# Nanobody mutations against a helix-turn-helix protein

The target is a helix-turn-helix DNA binding domain protein, or possibly one domain of it.

Target sequence: MSDTARHPSTQHLLDLFEYEHLPEPLQAVSMPFSTLAHALADQLGDGVEMTVGLRKLLESKDAMVRHAVIQRRARGASE

Starting nanobody: QVQLQESGGGLVQAGGSLRLSCAASGTIPSFNQTGWYRQAPGKEREFVAAILGDWITNYADSVKGRFTISRDNAKNTVYLQMNSLKPEDTAVYYCAVFVIPPTTNLPAVYWGQGTQVTVSS

The predicted pose of the binder on its target:
Amino acid sequence: MSDTARHPSTQHLLDLFEYEHLPEPLQAVSMPFSTLAHALADQLGDGVEMTVGLRKLLESKDAMVRHAVIQRRARGASE
Amino acid sequence: QVQLQESGGGLVQAGGSLRLSCAASGTIPSFNQTGWYRQAPGKEREFVAAILGDWITNYADSVKGRFTISRDNAKNTVYLQMNSLKPEDTAVYYCAVFVIPPTTNLPAVYWGQGTQVTVSS
């Protein structure tokens, strides 16, 4: 039995780290953020600062994925 | 080019244990992420476990407490220790390595061919 009785707001944020719908190159960029987010939530537990921390991590993930998209677009355009 | 070879699958009775291995050949960055996924007949592939670095791990809720992911960097191998196996764990298990290579290559995902795990009741 899982011992992960998580607050719904924490679980909602963790769900936003899902990456499998992305093209595989972007999955490689996004996946580390998901692994870290889940590990921290499991180890540190719920709280206001956990929610804040996960939101900031999500913003970082989004920015890095956008950066990778821009790089892919530039590479495709130069070919 | 990274190639992955899974091993350790097979048939086991419910309550039993198996240890899957995912061995990588070729040169891979020491910083990489490995995940295990599984796909049962008629179902979509689902996440099982992941490891980032040596100690940052994540598990699907359905396997927490029963499965343990670990890494041996000297062998470029990631393991999935599966204990207390249940019939619902029956699936083809795939490992995937998520690589963010040095500046000359794009990020990539490499998949193994899969290994069958069958848990009889």

The site is mostly helical, with a nonpolar patch (Pro25, Ala28, Val29, Met31, Pro32, Leu36) among polar and charged residues. All structures and outcomes here are model predictions, not measurements. Numbering is sequential along each chain, not an antibody scheme. Each variant is made from the baseline, the best design so far, and compared with it.

## Variant 1

What happens when the binder's CDR3 loop changes phenylalanine 98 to aspartate, proline 107 to tyrosine and valine 109 to arginine?

Result: The model finds binding far less likely and cannot place the variant reliably. Phe98 normally covers target Tyr19, Gln27, Ala28 and Met31, where burying a charge is probably costly.

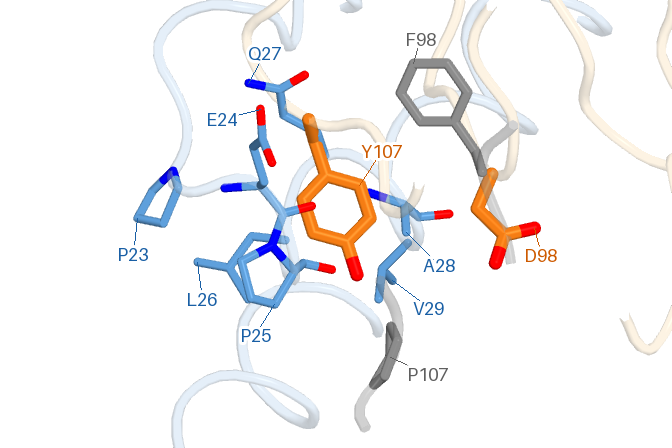
Phenylalanine 98 to aspartate and proline 107 to tyrosine, overlaid on the earlier pose, with old side chains gray, new ones orange and target residues, including Pro25 and Ala28, blue. Here and below, any dashes link polar atoms that lie close in one sampled model; the discussion ignores those that don't recur across predictions.

## Variant 2

What about alanine 50 to lysine in CDR2, with proline 107 to tryptophan and valine 109 to histidine?

Result: Predicted binding is much less likely, with no dependable pose. Lysine may crowd target Met31 and Thr35, and tryptophan may not fit Pro107's place against target Pro25 and Val29.

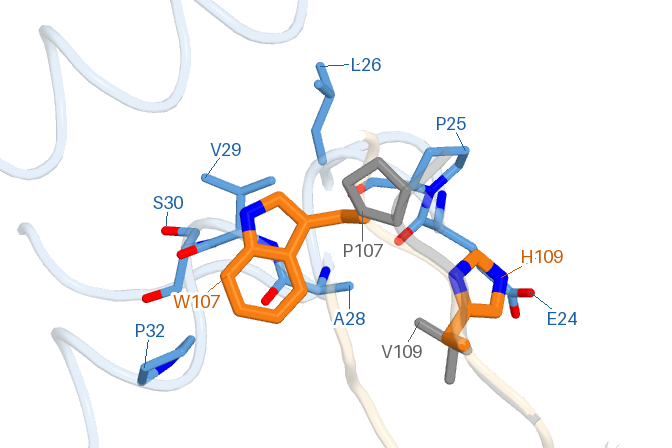
Proline 107 to tryptophan and valine 109 to histidine, overlaid on the earlier pose near target Glu24 and Pro25.

## Variant 3

How do isoleucine 56 to phenylalanine, phenylalanine 98 to isoleucine and proline 107 to isoleucine fare?

Result: The modelled chance of binding drops sharply. Residue 98 loses target Tyr19 and Gln27, and framework Arg45 loses its salt bridge to target Glu20. Every replacement is nonpolar, so shape apparently matters too.

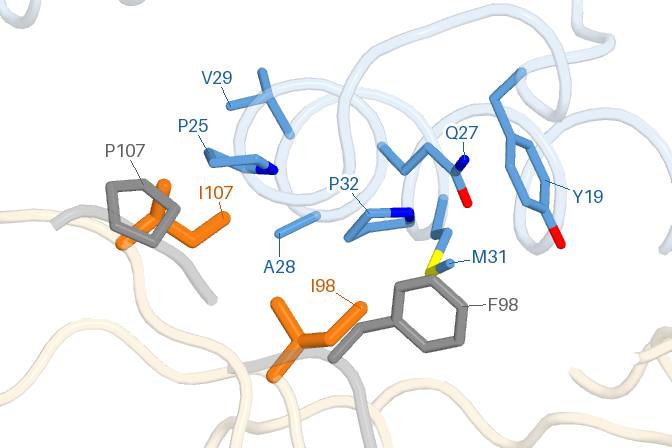
Phenylalanine 98 and proline 107, each to isoleucine, near target Tyr19, Ala28 and Met31.

## Variant 4

What follows from isoleucine 100 to lysine, proline 107 to phenylalanine and valine 109 to histidine?

Result: This variant is far less likely to bind, by the model, and its placement is uncertain. Ile100 ordinarily rests on target Ala28, probably a poor partner for charged lysine.

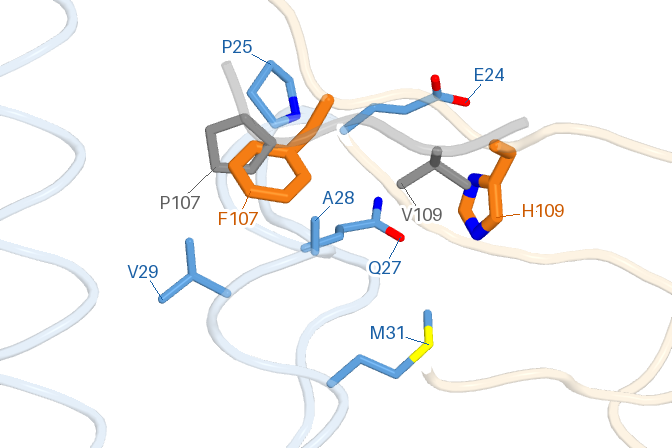
Valine 109 to histidine and proline 107 to phenylalanine, near target Glu24 and Pro25.

## Variant 5

What if CDR3 changes threonine 104 to serine and leucine 106 to serine?

Result: Binding is more likely, by the model, and both mutations enter the baseline. Leu106's packing against target Arg75 gives way to a backbone hydrogen bond from Ser104. Smaller side chains may let the loop settle there.

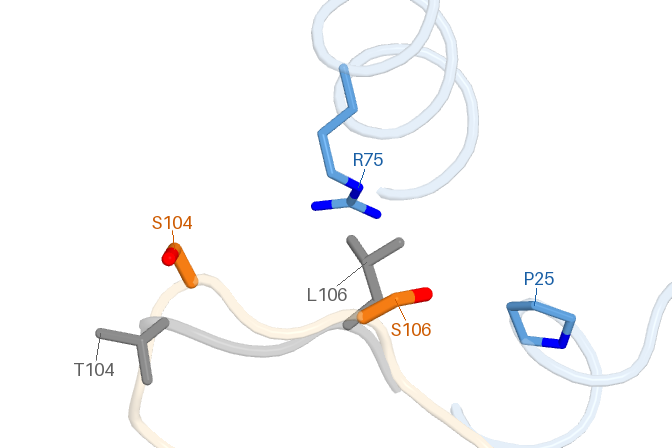
Threonine 104 and leucine 106, each to serine, near target Pro25 and Arg75.

## Variant 6

What do isoleucine 56 to methionine and serine 104 to aspartate do?

Result: They make predicted binding less likely. Asp104 forms a salt bridge with target Arg75, but Pro107 leaves target Pro25 and Val29. The charge pair may not repay that lost packing.

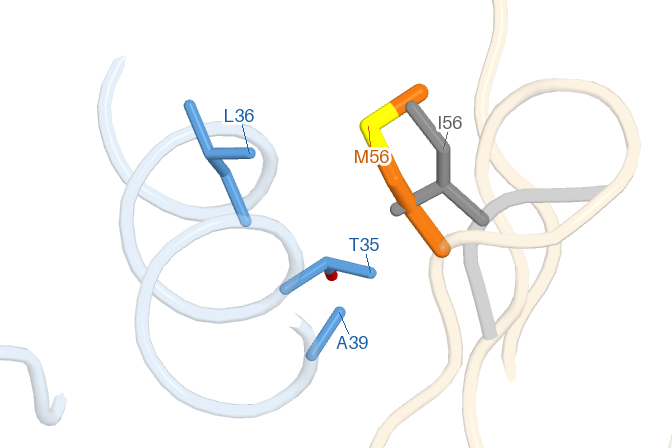
Isoleucine 56 to methionine, near target Thr35, Leu36 and Ala39.

## Variant 7

How about leucine 52 to glutamine and valine 109 to serine?

Result: The model rates binding far less likely and settles on no clear arrangement. Both mutations swap in polar groups, probably weakening the packing of residue 52 against target Pro32 and Thr35, and of residue 109 against target Glu24.

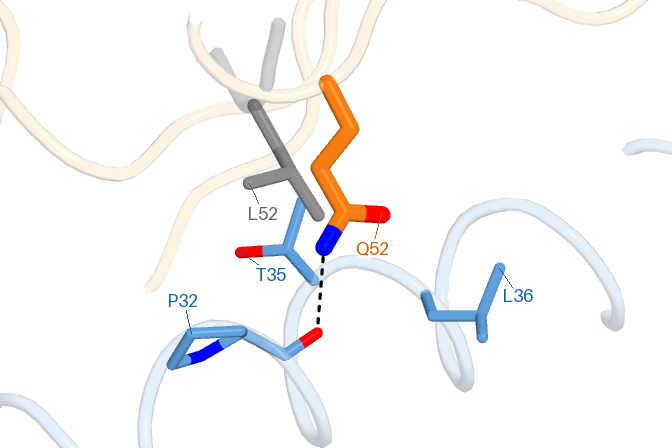
Leucine 52 to glutamine, near target Pro32, Thr35 and Leu36.

## Variant 8

What comes of glycine 35 to tyrosine, asparagine 58 to phenylalanine and phenylalanine 98 to tyrosine?

Result: Binding becomes much less likely in the prediction, leaving no trustworthy contacts. The binder's Gly35 and Phe98 both border target Met31, where extra bulk may not fit.

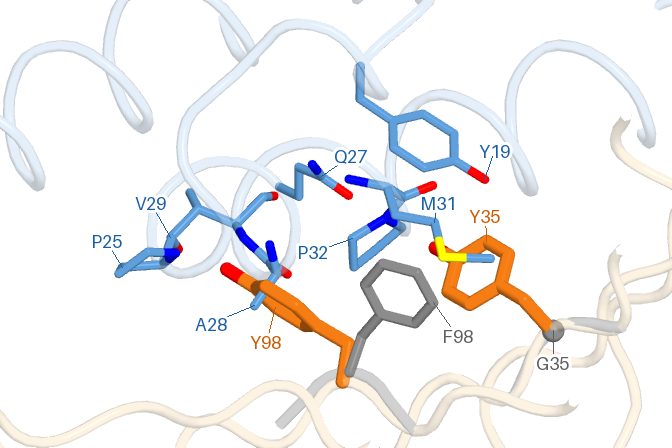
Glycine 35 and phenylalanine 98, each to tyrosine, overlaid on the earlier pose near target Tyr19 and Met31.

## Variant 9

What about asparagine 58 to arginine, threonine 103 to glycine and asparagine 105 to arginine?

Result: The model judges this variant more likely to bind, and it becomes the baseline. In CDR2, Arg58 keeps the packing against target Thr35 and His38 and adds hydrogen bonds to target Ser34 and His38. Its reach plausibly helps, though it is not tested alone; the other two make little or no contact.

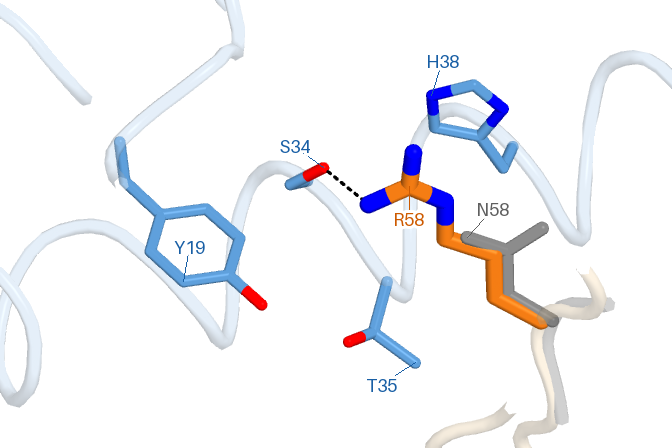
Asparagine 58 to arginine, near target Ser34, Thr35 and His38.

## Variant 10

How do tryptophan 55 to threonine and arginine 105 to lysine fare?

Result: Predicted binding is more likely, so both carry forward. The contacts do not explain why: before and after, residue 55 has no lasting target contact and residue 105 only grazes target Arg75.

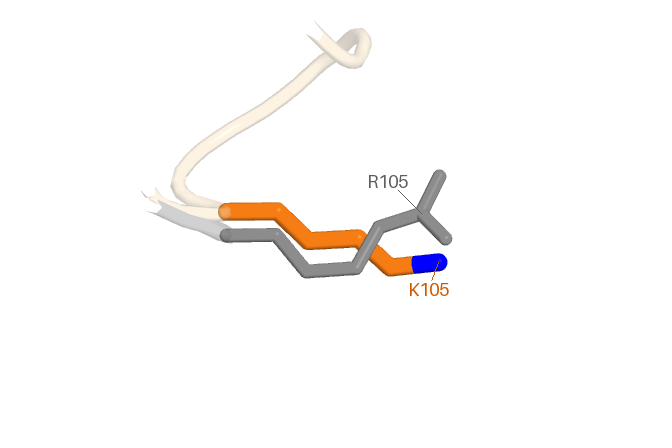
Arginine 105 to lysine, with no target residue near enough to draw.

## Variant 11

What happens with leucine 52 to tyrosine and isoleucine 100 to aspartate?

Result: The computed likelihood of binding falls steeply, and no reliable pose emerges. Tyrosine may be too large beside target Pro32 and Thr35, while aspartate brings charge to the target's nonpolar Ala28 and Val29.

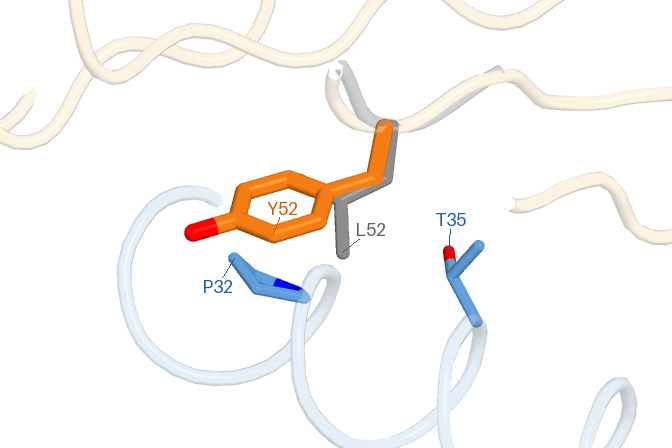
Leucine 52 to tyrosine, near target Pro32 and Thr35.

## Variant 12

What do serine 104 to glutamine and valine 109 to histidine change?

Result: By the model, binding is far less likely. Gln104 keeps the backbone bond to target Arg75. His109 hydrogen-bonds to target Glu24, but framework Trp111 loses its own bond there and Phe98 leaves target Tyr19, suggesting that histidine displaces its neighbours.

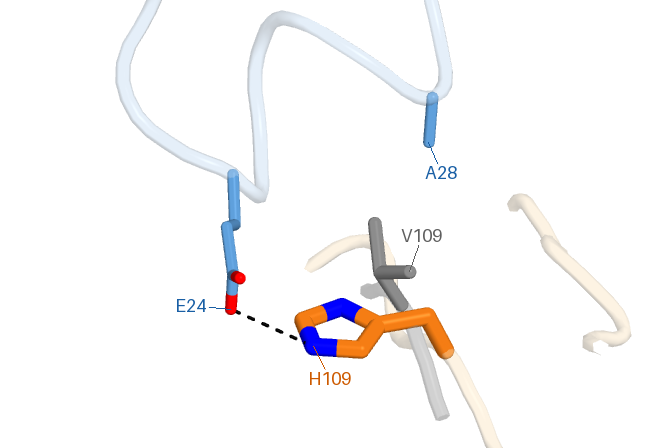
Valine 109 to histidine, near target Glu24 and Ala28.

## Variant 13

What about reverting arginine 58 to asparagine and serine 106 to leucine?

Result: The variant is predicted less likely to bind. Leu106 regains packing against target Arg75, but Asn58 lacks the hydrogen bond to target Ser34 and the salt bridge to target Glu18 that Arg58 makes in this baseline.

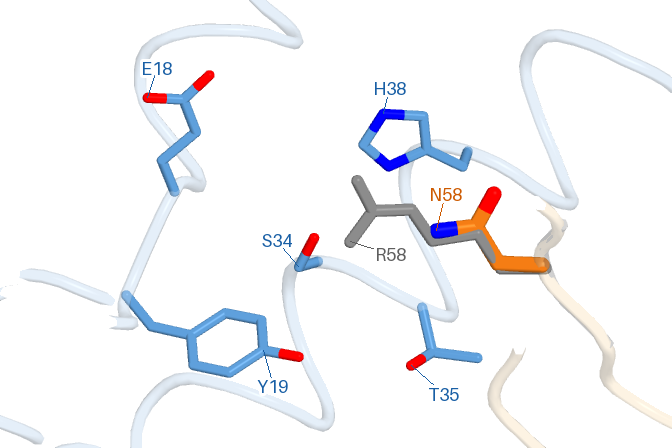
Arginine 58 to asparagine, near target Glu18, Ser34 and His38.

## Variant 14

What follows from isoleucine 56 to leucine, lysine 105 to serine and alanine 108 to arginine?

Result: The model considers binding much less likely. Contacts offer little explanation: Leu56 keeps target Leu36 and adds Ala39, while the other two stay at the interface's fringe.

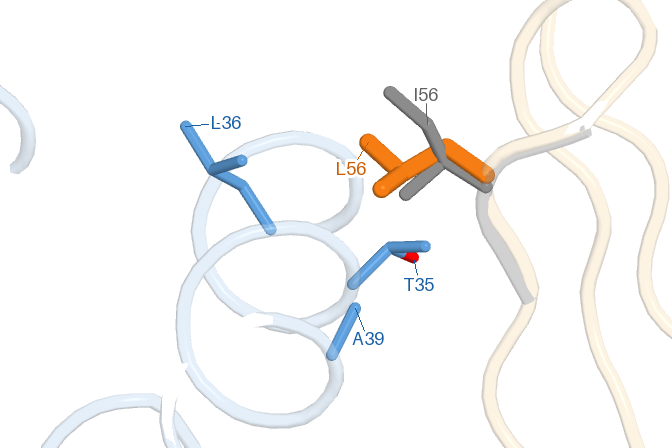
Isoleucine 56 to leucine, near target Leu36 and Ala39.

## Variant 15

How about arginine 58 to lysine and serine 106 to glutamine?

Result: Binding is less likely, according to the model. Gln106 gains packing against target Pro25 and Arg75, but Lys58 misses the salt bridge to target Glu18. Positive charge alone may not replace arginine's longer, forked side chain.

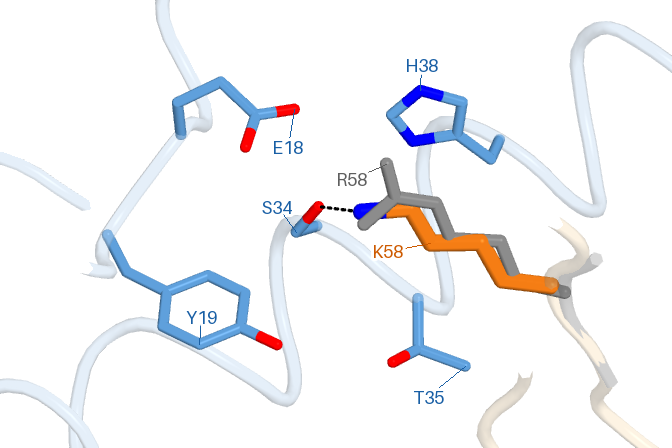
Arginine 58 to lysine, near target Glu18 and Ser34.

## Variant 16

What comes of isoleucine 100 to threonine and proline 107 to phenylalanine?

Result: Together they make modelled binding far less likely. Thr100 keeps its partners and Phe107 adds target Ala28 and Ala68, while the binder's Phe31 loses target Pro32. Wider contact need not mean a better fit.

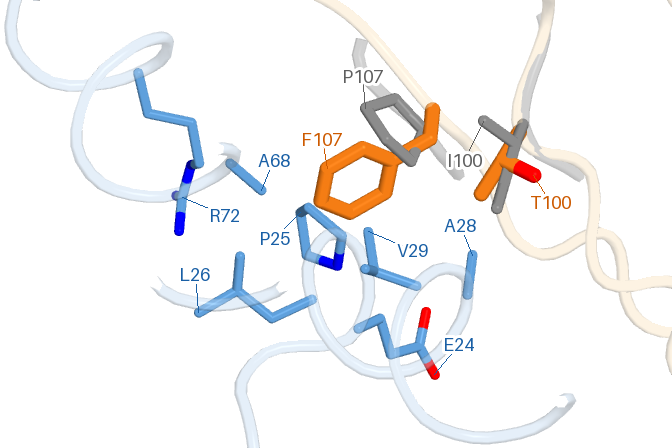
Isoleucine 100 to threonine and proline 107 to phenylalanine, near target Ala28, Val29 and Ala68.

## Variant 17

What if CDR1 changes glycine 35 to proline, and CDR2 threonine 57 to serine?

Result: The predicted chance of binding declines. Pro35 presses against target Met31, and Ser57 loses a faint contact with target Thr35. Neither clearly explains the outcome, though proline may strain the backbone.

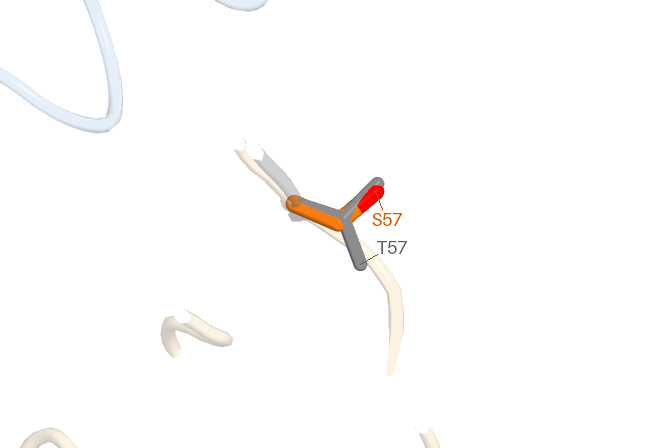
Threonine 57 to serine, with no target residue near enough to draw.

## Variant 18

How do leucine 52 to isoleucine, threonine 57 to tryptophan and proline 107 to glutamate fare?

Result: The model makes binding far less likely and leaves the docking unresolved. Glutamate probably suits target Pro25 and Val29 poorly, and the other mutations may disturb CDR2's fit.

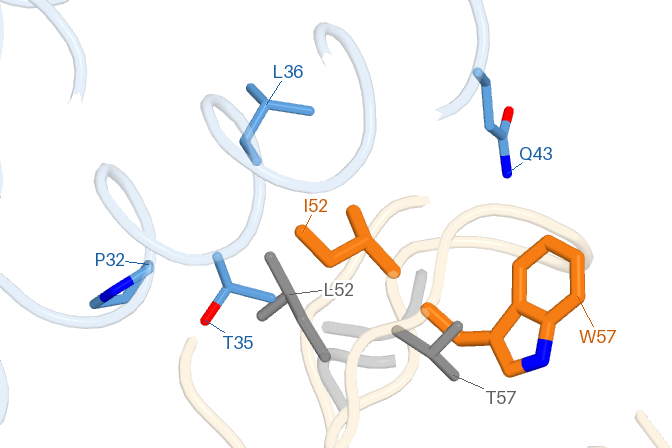
Leucine 52 to isoleucine and threonine 57 to tryptophan, near target Pro32, Thr35 and Leu36.

## Variant 19

What happens with phenylalanine 31 to isoleucine and arginine 58 to phenylalanine?

Result: Predicted binding is much less likely, with no convincing placement. Phe58 cannot supply arginine's polar bonds to target Glu18 and Ser34, and Ile31 offers no ring to lie against target Pro32.

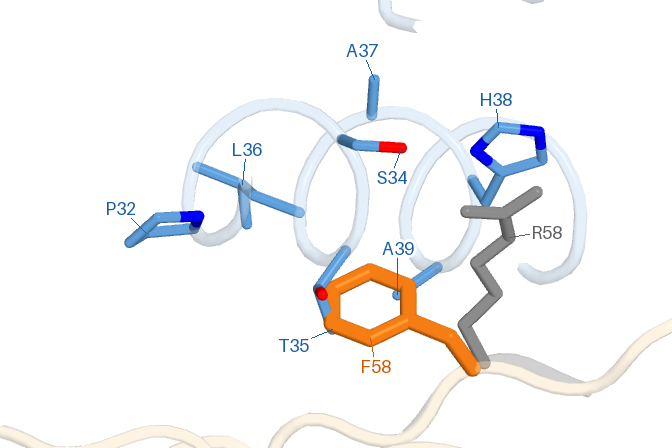
Arginine 58 to phenylalanine, overlaid on the earlier pose near target Ser34, Thr35 and His38.

## What does this target want from a binder?

The best design is variant 10, far more likely to bind than the start, by the model. Its changed residues are Thr55, Arg58, Gly103, Ser104, Lys105 and Ser106.

Final sequence: QVQLQESGGGLVQAGGSLRLSCAASGTIPSFNQTGWYRQAPGKEREFVAAILGDTITRYADSVKGRFTISRDNAKNTVYLQMNSLKPEDTAVYYCAVFVIPPGSKSPAVYWGQGTQVTVSS

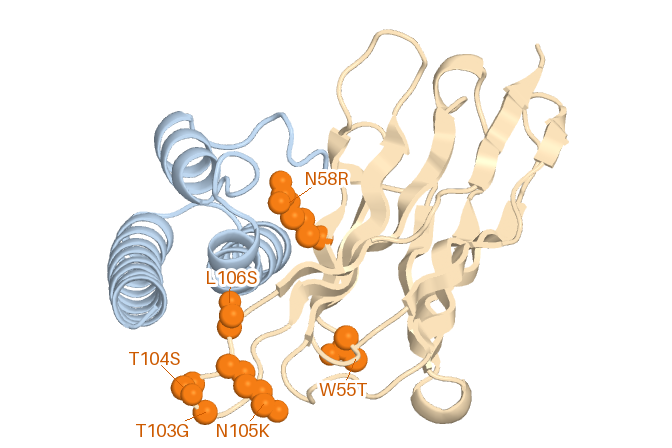
The final complex, target pale blue and binder pale orange, with side chains differing from the start as orange spheres.

The predictions favor a closely fitted nonpolar core: the binder's aromatic Phe31 and Phe98, with Leu52, Ile56, Ile100, Pro107 and Val109, covering the target from Glu24 to Leu36.

Around it they favor matched polar partners: Arg58 for target Glu18 and Ser34, Tyr37 for target Tyr19, Trp111 for target Glu24 and Lys64 for target Asp42. Near target Arg75, they prefer small serines at binder positions 104 and 106.

They disfavor added charge, polarity or bulk in the core, and new bonds that cost existing packing. Even nonpolar swaps there fare poorly. Because every variant combines mutations, these preferences for single positions remain inferences.